Interviewer: The target is a two-component system response regulator from Burkholderiales: MRTLFVEDNAELREQIGELLAEEGLAVVDCDCAEDALRLYTTQRFDLVITDVSLPQMSGIDLARAILRAQPGAWVVFLSGYALGENLSSFGPHVRALLKPFELEQLQALVEAVRASCSLRA

The starting nanobody, numbered sequentially, is: QVQLVESGGGSVQPGGSLRLSCVVSGYGFIIGYWGWFRQVPGKGLEWVSGILVEPGTTYYADSVKGRFTISQDNAKNTVYLQMNSLKPEDTAMYYCAAFIVPPDEPYPRMYWGKGTQVTVSS

Structure prediction before any mutation:
Amino acid sequence: MRTLFVEDNAELREQIGELLAEEGLAVVDCDCAEDALRLYTTQRFDLVITDVSLPQMSGIDLARAILRAQPGAWVVFLSGYALGENLSSFGPHVRALLKPFELEQLQALVEAVRASCSLRA
Amino acid sequence: QVQLVESGGGSVQPGGSLRLSCVVSGYGFIIGYWGWFRQVPGKGLEWVSGILVEPGTTYYADSVKGRFTISQDNAKNTVYLQMNSLKPEDTAMYYCAAFIVPPDEPYPRMYWGKGTQVTVSS
């Protein structure tokens, strides 16, 4: 599964990127929402994982732009605080992981995306 | 077909102002993400400012915050960049860009204008 991963902290971006790759994801990463928007149009992604706290545009703003264009997109927020029930207002495949998160939580999300991708008619 | 045309560039002295315009054709309503980028010859493209049309949130690079203002006018299919207190380091080719879904396609594209030159020098 091709995954766009957005995280402004270089050390976290490398560490989490390795975890995602170990889960079998083909990861393309970047450090801001503006680059993520450009990258999103250069290839097809099955999953977007974004930190909420990004410089300038937040991960929430990034998700709004993507979901307006692709309402069924899989978007996972990484957040240091609970985001509440506003996730369902974004779309049917929007999820959140509260940092620090357990590996099992990541694995469950990856499996849900994988199952969704394999259910095509 | 979607086309973006920038205008309003030119030469000004430091401290001057310019207003850039980006007119959209081939798309009847401004929605989605619209941004301004700039490029100095021999350097990479630098993001300057953006607007997410719904809910209407605006964003600015730290280097332009407080000096530049992005806005839109749907009646004219136009996005603006008001540039105040211009500095020599603002000298660049300025490009308008839009992240939108074309009418006949299911996937978003990034559309780019051809650019308008801004030069700030005494």

Designer: All structures and binding effects here are computed, and none is measured.

Interviewer: Does Y107V, in CDR3, give better affinity than the starting design has?

Designer: No, predicted affinity is far poorer. The tyrosine hydrogen-bonds to the target's backbone at Y40 and Q43 and rests against Y40, R44 and Q70. Valine is short and lacks a polar tip, which probably explains why no reliable pose emerges.

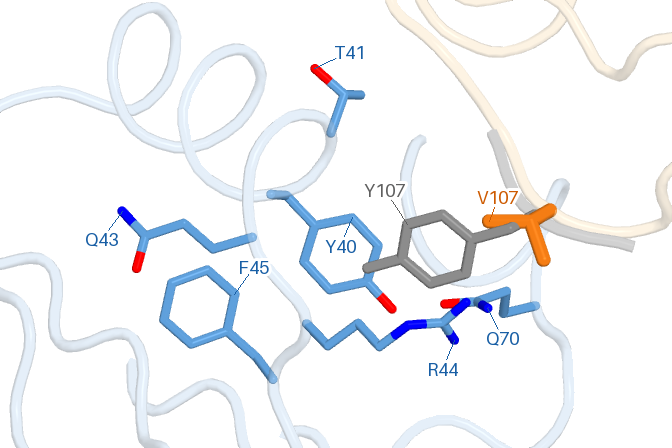
Y107V near target Y40, Q43 and R44, with the old side chain gray, the new one orange and target residues blue. These views use one predicted model apiece and draw its polar contacts as dashes; a bond that most other predictions lack is treated as absent in the text.

Interviewer: Is Y107R deleterious to binding?

Designer: Yes, it is predicted to be, though less severely, and its placement is uncertain. Arginine has length and hydrogen-bond donors, but may be a poor substitute for a flat ring beside the target's positive R44.

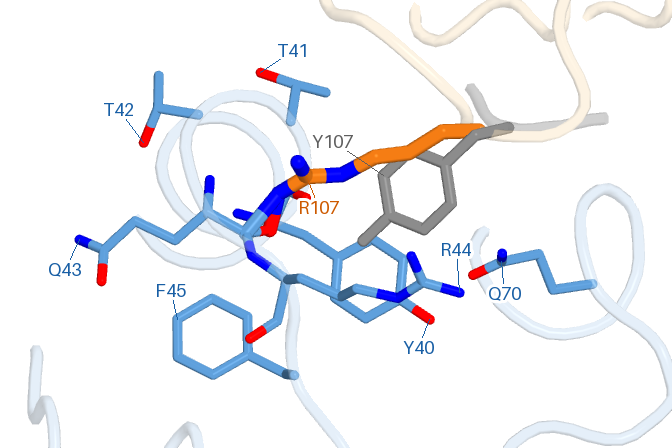
Y107R with target Y40, Q43, R44 and Q70.

Interviewer: Should L52S, in CDR2, be avoided?

Designer: Yes, modelled binding drops sharply. Leucine lies against D61 and A65 on a target helix. The serine variant has no dependable pose, perhaps because so little side chain remains to cover that patch.

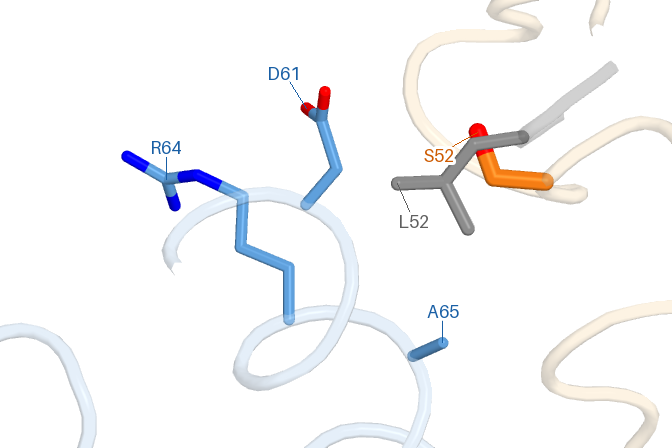
L52S beside target D61, R64 and A65.

Interviewer: Does L52F make this a better binder?

Designer: No, a worse one in the prediction, though milder than serine. Its position on the target is unresolved, but a rigid ring may fit that helix less well than leucine.

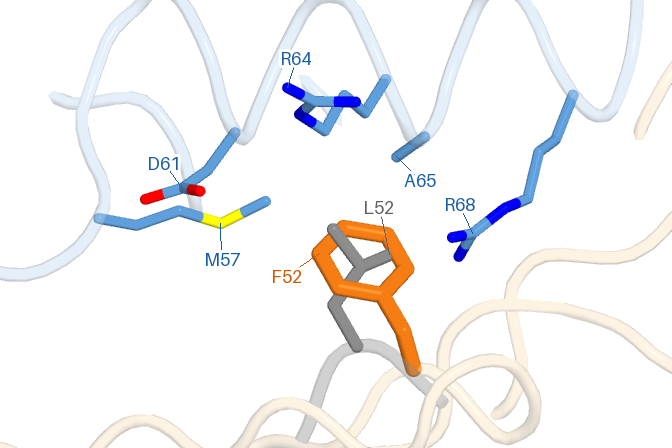
L52F near target D61, A65 and R68.

Interviewer: Do P108L and M110L together improve affinity?

Designer: No, computed affinity is much poorer, with no convincing pose. In CDR3, the proline touches target Y40, A69 and Q70, and the methionine touches L37, R38 and T41. Both replacements are hydrophobic, so shape may matter, but I can't divide the blame.

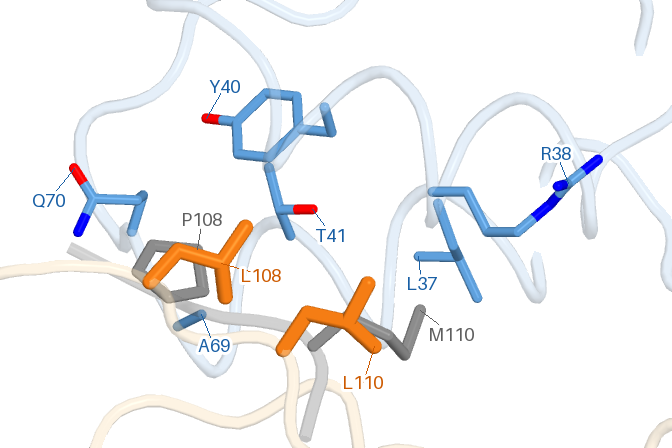
P108L and M110L overlaid on the earlier pose, with target L37, R38, Y40 and A69.

Interviewer: Is Y59L with P108Q deleterious?

Designer: Yes, strongly so in the model, which cannot place the binder reliably. Y59, in CDR2, lies against target Q56, M57 and D61 and hydrogen-bonds to D61. Losing that ring or the loop-stiffening proline could be responsible.

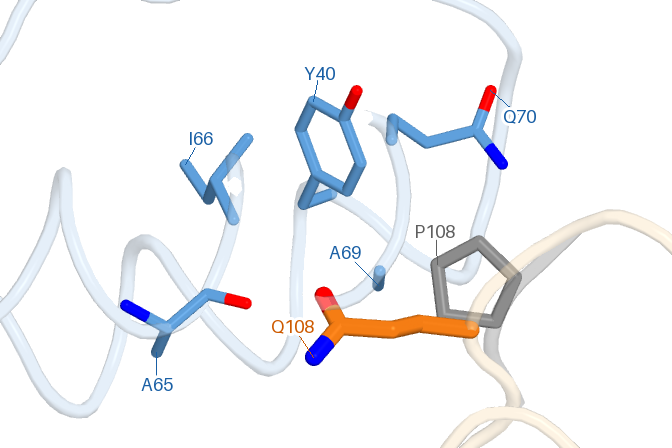
P108Q overlaid on the earlier pose, near target Y40, A69 and Q70.

Interviewer: Should Y33E with P108N be avoided?

Designer: Yes, predicted binding falls steeply and the pose is doubtful. Y33, in CDR1, covers the target's hydrophobic L37 and M57, an unlikely home for a carboxylate. The proline goes too, however, so neither effect is isolated.

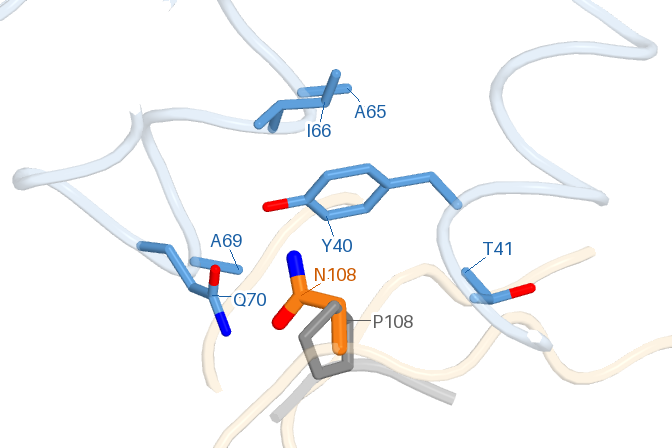
P108N with target Y40, A69 and Q70.

Interviewer: Does M110H make a better binder?

Designer: No, a far worse one by prediction, without a trustworthy pose. Flexible methionine can mold itself to target L37, R38 and T41, as a stiff, polar histidine presumably cannot.

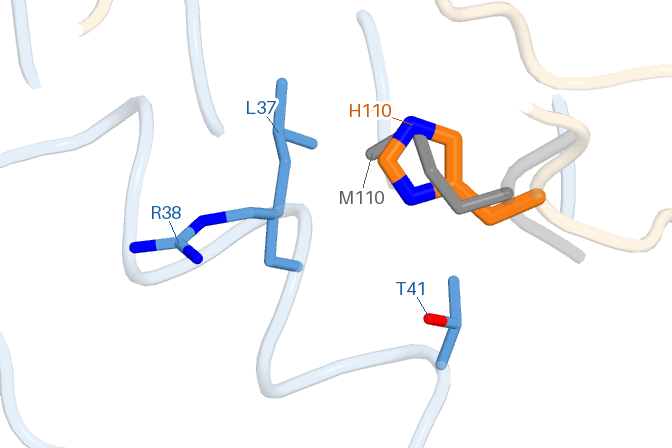
M110H overlaid on the earlier pose, beside target L37, R38 and T41.

Interviewer: Does V101K, in CDR3, give better affinity?

Designer: Yes, predicted affinity is better, and this variant becomes the current lead. Lysine touches target A69, as valine does. Meanwhile the binder's F99 gains contact with target A65 and I66, while its P106 loses a backbone hydrogen bond to target Q70 and its Y107 loses contact with that residue. The benefit may come from the loop resettling.

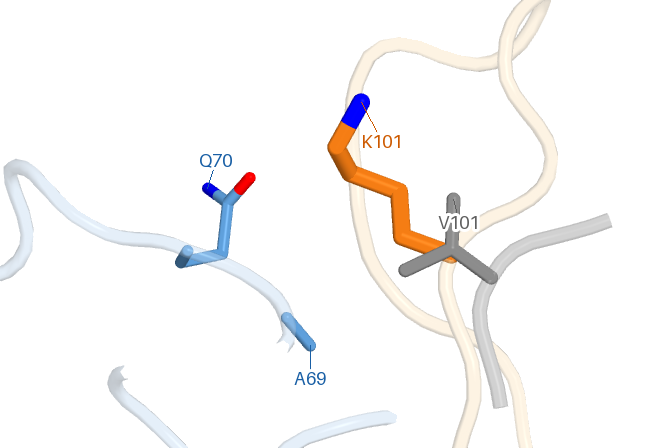
V101K beside target A69 and Q70.

Interviewer: Is adding Y33N and Y59S to that lead deleterious?

Designer: Yes, severely, according to the prediction, and no clear pose remains. Both tyrosines touch target M57, so two small polar replacements probably leave it poorly covered. Their separate effects are unknown.

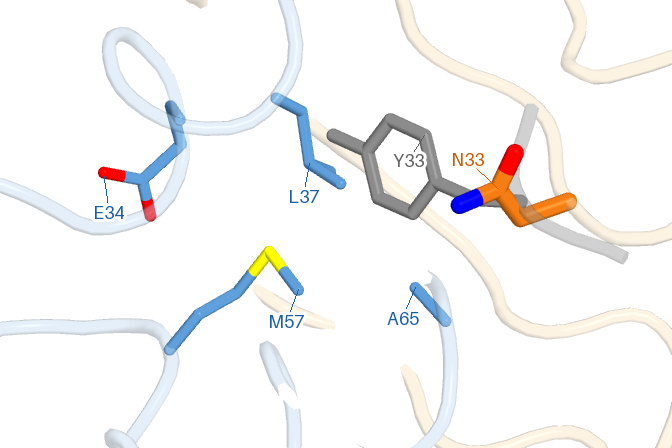
Y33N overlaid on the earlier pose, near target L37 and M57.

Interviewer: Should Y33I be avoided?

Designer: Yes, computed binding drops heavily, and the binder's placement is unreliable. Isoleucine is hydrophobic, so target L37 and M57 seem to need more than that, perhaps a ring's reach and broad face.

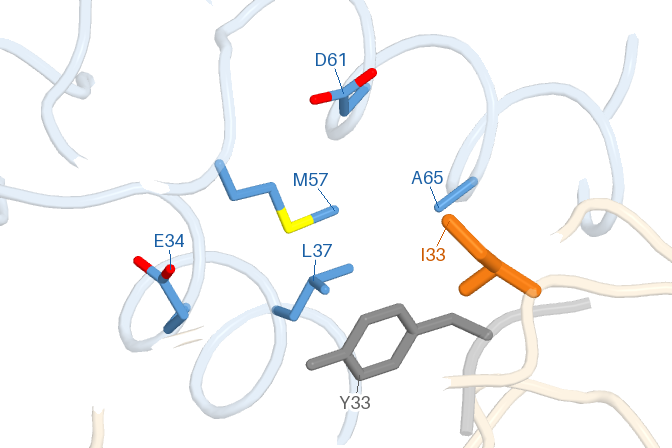
Y33I with target E34, L37 and M57.

Interviewer: Do T57S and Y59F, both in CDR2, make a better binder?

Designer: Yes, they are predicted to, and both enter the current lead. Phenylalanine keeps the contacts with target M57 and D61 without tyrosine's hydrogen bond, so that bond appears dispensable. Binder residue 57 has no consistent target contact before or after. The contacts don't explain the gain, and neither mutation can claim it alone.

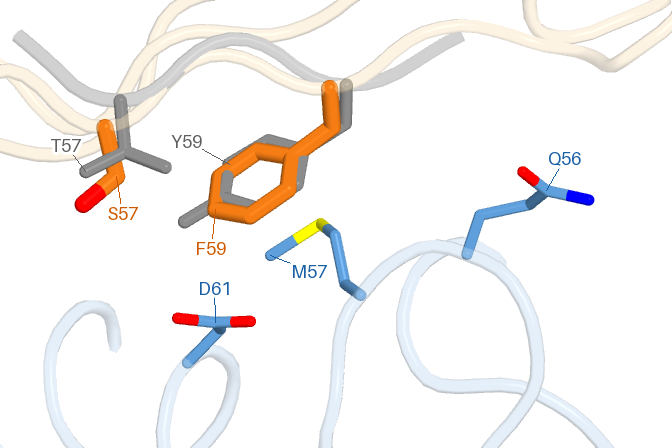
Y59F and T57S with target Q56, M57 and D61.

Interviewer: Does F99L give better affinity than the current lead has?

Designer: No, modelled affinity is far poorer. This CDR3 ring spans target L37, Y40, T41, A65, I66 and A69, whereas leucine reaches only A65. The binder's M110 also trades target R38 for T41. Leucine is apparently too small to bridge the two helices.

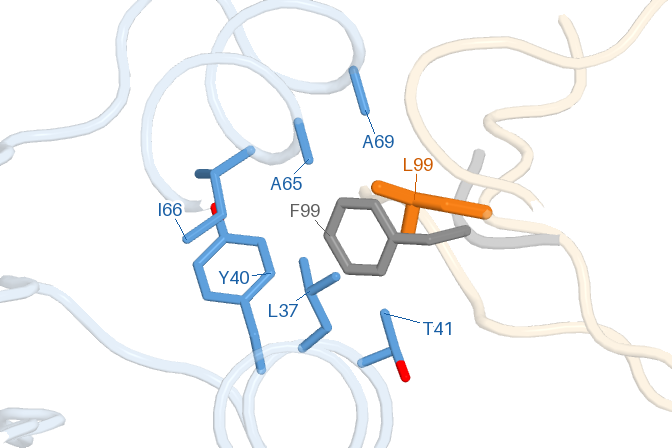
F99L among target L37, Y40, T41, A65, I66 and A69.

Interviewer: Is P108T deleterious?

Designer: Yes, the predicted loss is large, with no settled pose. This time the proline changes alone, which suggests that its fit against target Y40, A69 and Q70, or its restraint on the loop, matters.

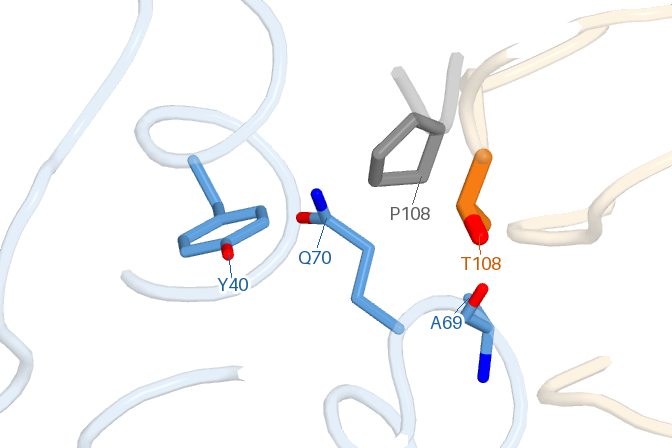
P108T overlaid on the earlier pose, with target Y40, A69 and Q70.

Interviewer: Should Y33W with F59N be avoided?

Designer: Yes, expected binding drops greatly. Tryptophan retains the contacts with target L37 and M57. Asparagine keeps M57, touches Q56 and hydrogen-bonds to its backbone, but loses D61. The missing ring at 59 or the extra bulk at 33 could be the cost; either way, the new hydrogen bond doesn't compensate.

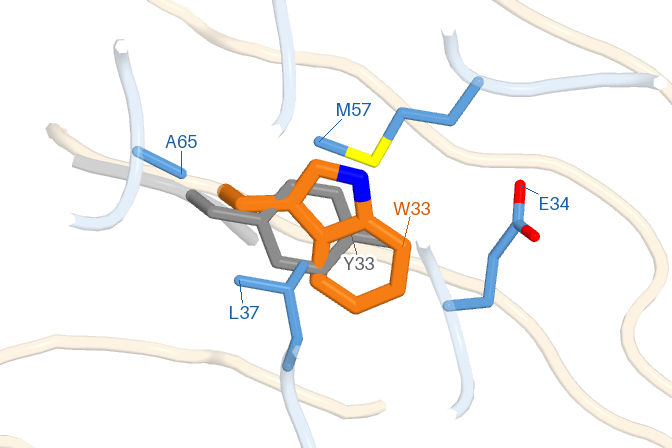
Y33W beside target E34, L37 and M57.

Interviewer: Does P108H make a better binder?

Designer: No, a much worse one in the model, and the pose is uncertain. Histidine has a ring, but it doesn't lock the backbone as proline's does, and it may be too bulky between target Y40 and A69.

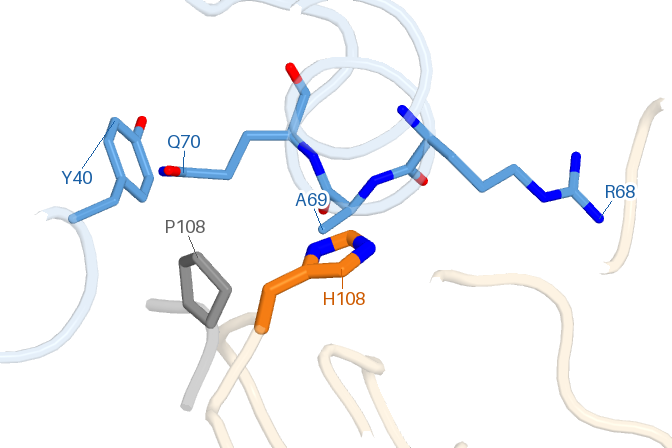
P108H overlaid on the earlier pose, near target Y40, A69 and Q70.

Interviewer: Do L52S and K101R give better affinity than the current lead has?

Designer: No, poorer predicted affinity. Serine loses target A65 and only grazes D61. Where the lead's lysine touches target A69 and Q70, arginine keeps A69 and hydrogen-bonds to its backbone. Binder I30 and V53 newly touch target R68, and binder I31 forms a backbone hydrogen bond to it. Given serine's earlier result, I suspect L52S.

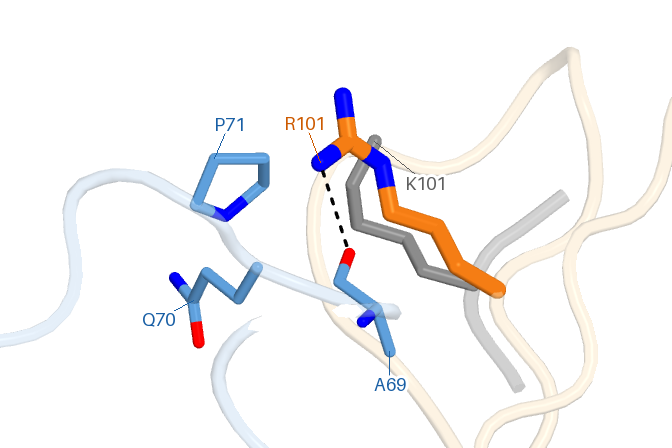
K101R with target A69, Q70 and P71.

Interviewer: Is K101R alone deleterious?

Designer: No, it is predicted to be advantageous, and it joins the current lead. Arginine again gives up target Q70 but touches A69 and bonds to its backbone, plausibly anchoring the loop at the helix end. That points to L52S as the liability in the pair.

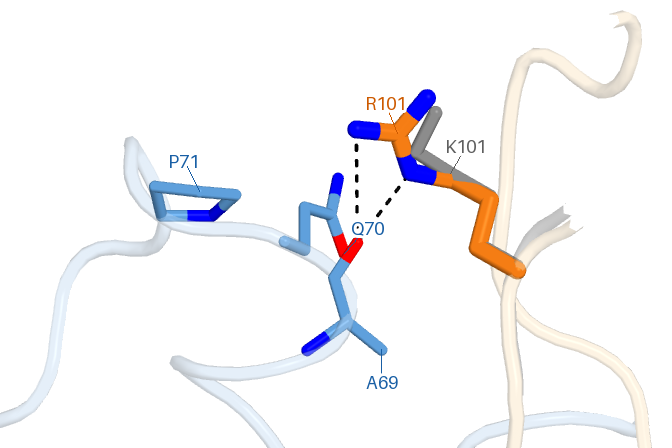
K101R beside target A69, Q70 and P71.

Interviewer: Which design is best overall?

Designer: That last variant, which carries T57S, Y59F and V101R relative to the start. It is predicted to bind far better, with moderate confidence in its interface: QVQLVESGGGSVQPGGSLRLSCVVSGYGFIIGYWGWFRQVPGKGLEWVSGILVEPGSTFYADSVKGRFTISQDNAKNTVYLQMNSLKPEDTAMYYCAAFIRPPDEPYPRMYWGKGTQVTVSS

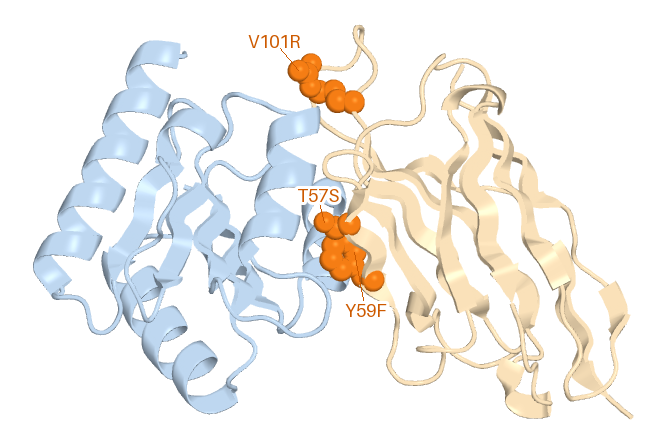
The final complex, with the target pale blue, the binder pale orange and side chains that differ from the start as orange spheres.

Interviewer: What does this target want from a binder?

Designer: The predictions favor a closely fitted, largely aromatic surface. In CDR3, that means F99 bridging the target's helices, Y107 bonding to the backbone around target Y40 and Q43, proline at 108, flexible methionine at 110, and arginine at 101 reaching the backbone of target A69.

Elsewhere, they favor Y33 over target L37 and M57, a ring at 59 that needs no hydroxyl, and leucine at 52 against target D61 and A65. The binder's W47 against target E34 and Q56, and its E54 salt bridge to target R68, persist but are never varied.

They argue against trading those aromatic rings for aliphatic or polar side chains, swapping leucine 52 for something much smaller or bulkier, putting histidine at 110, and replacing proline 108.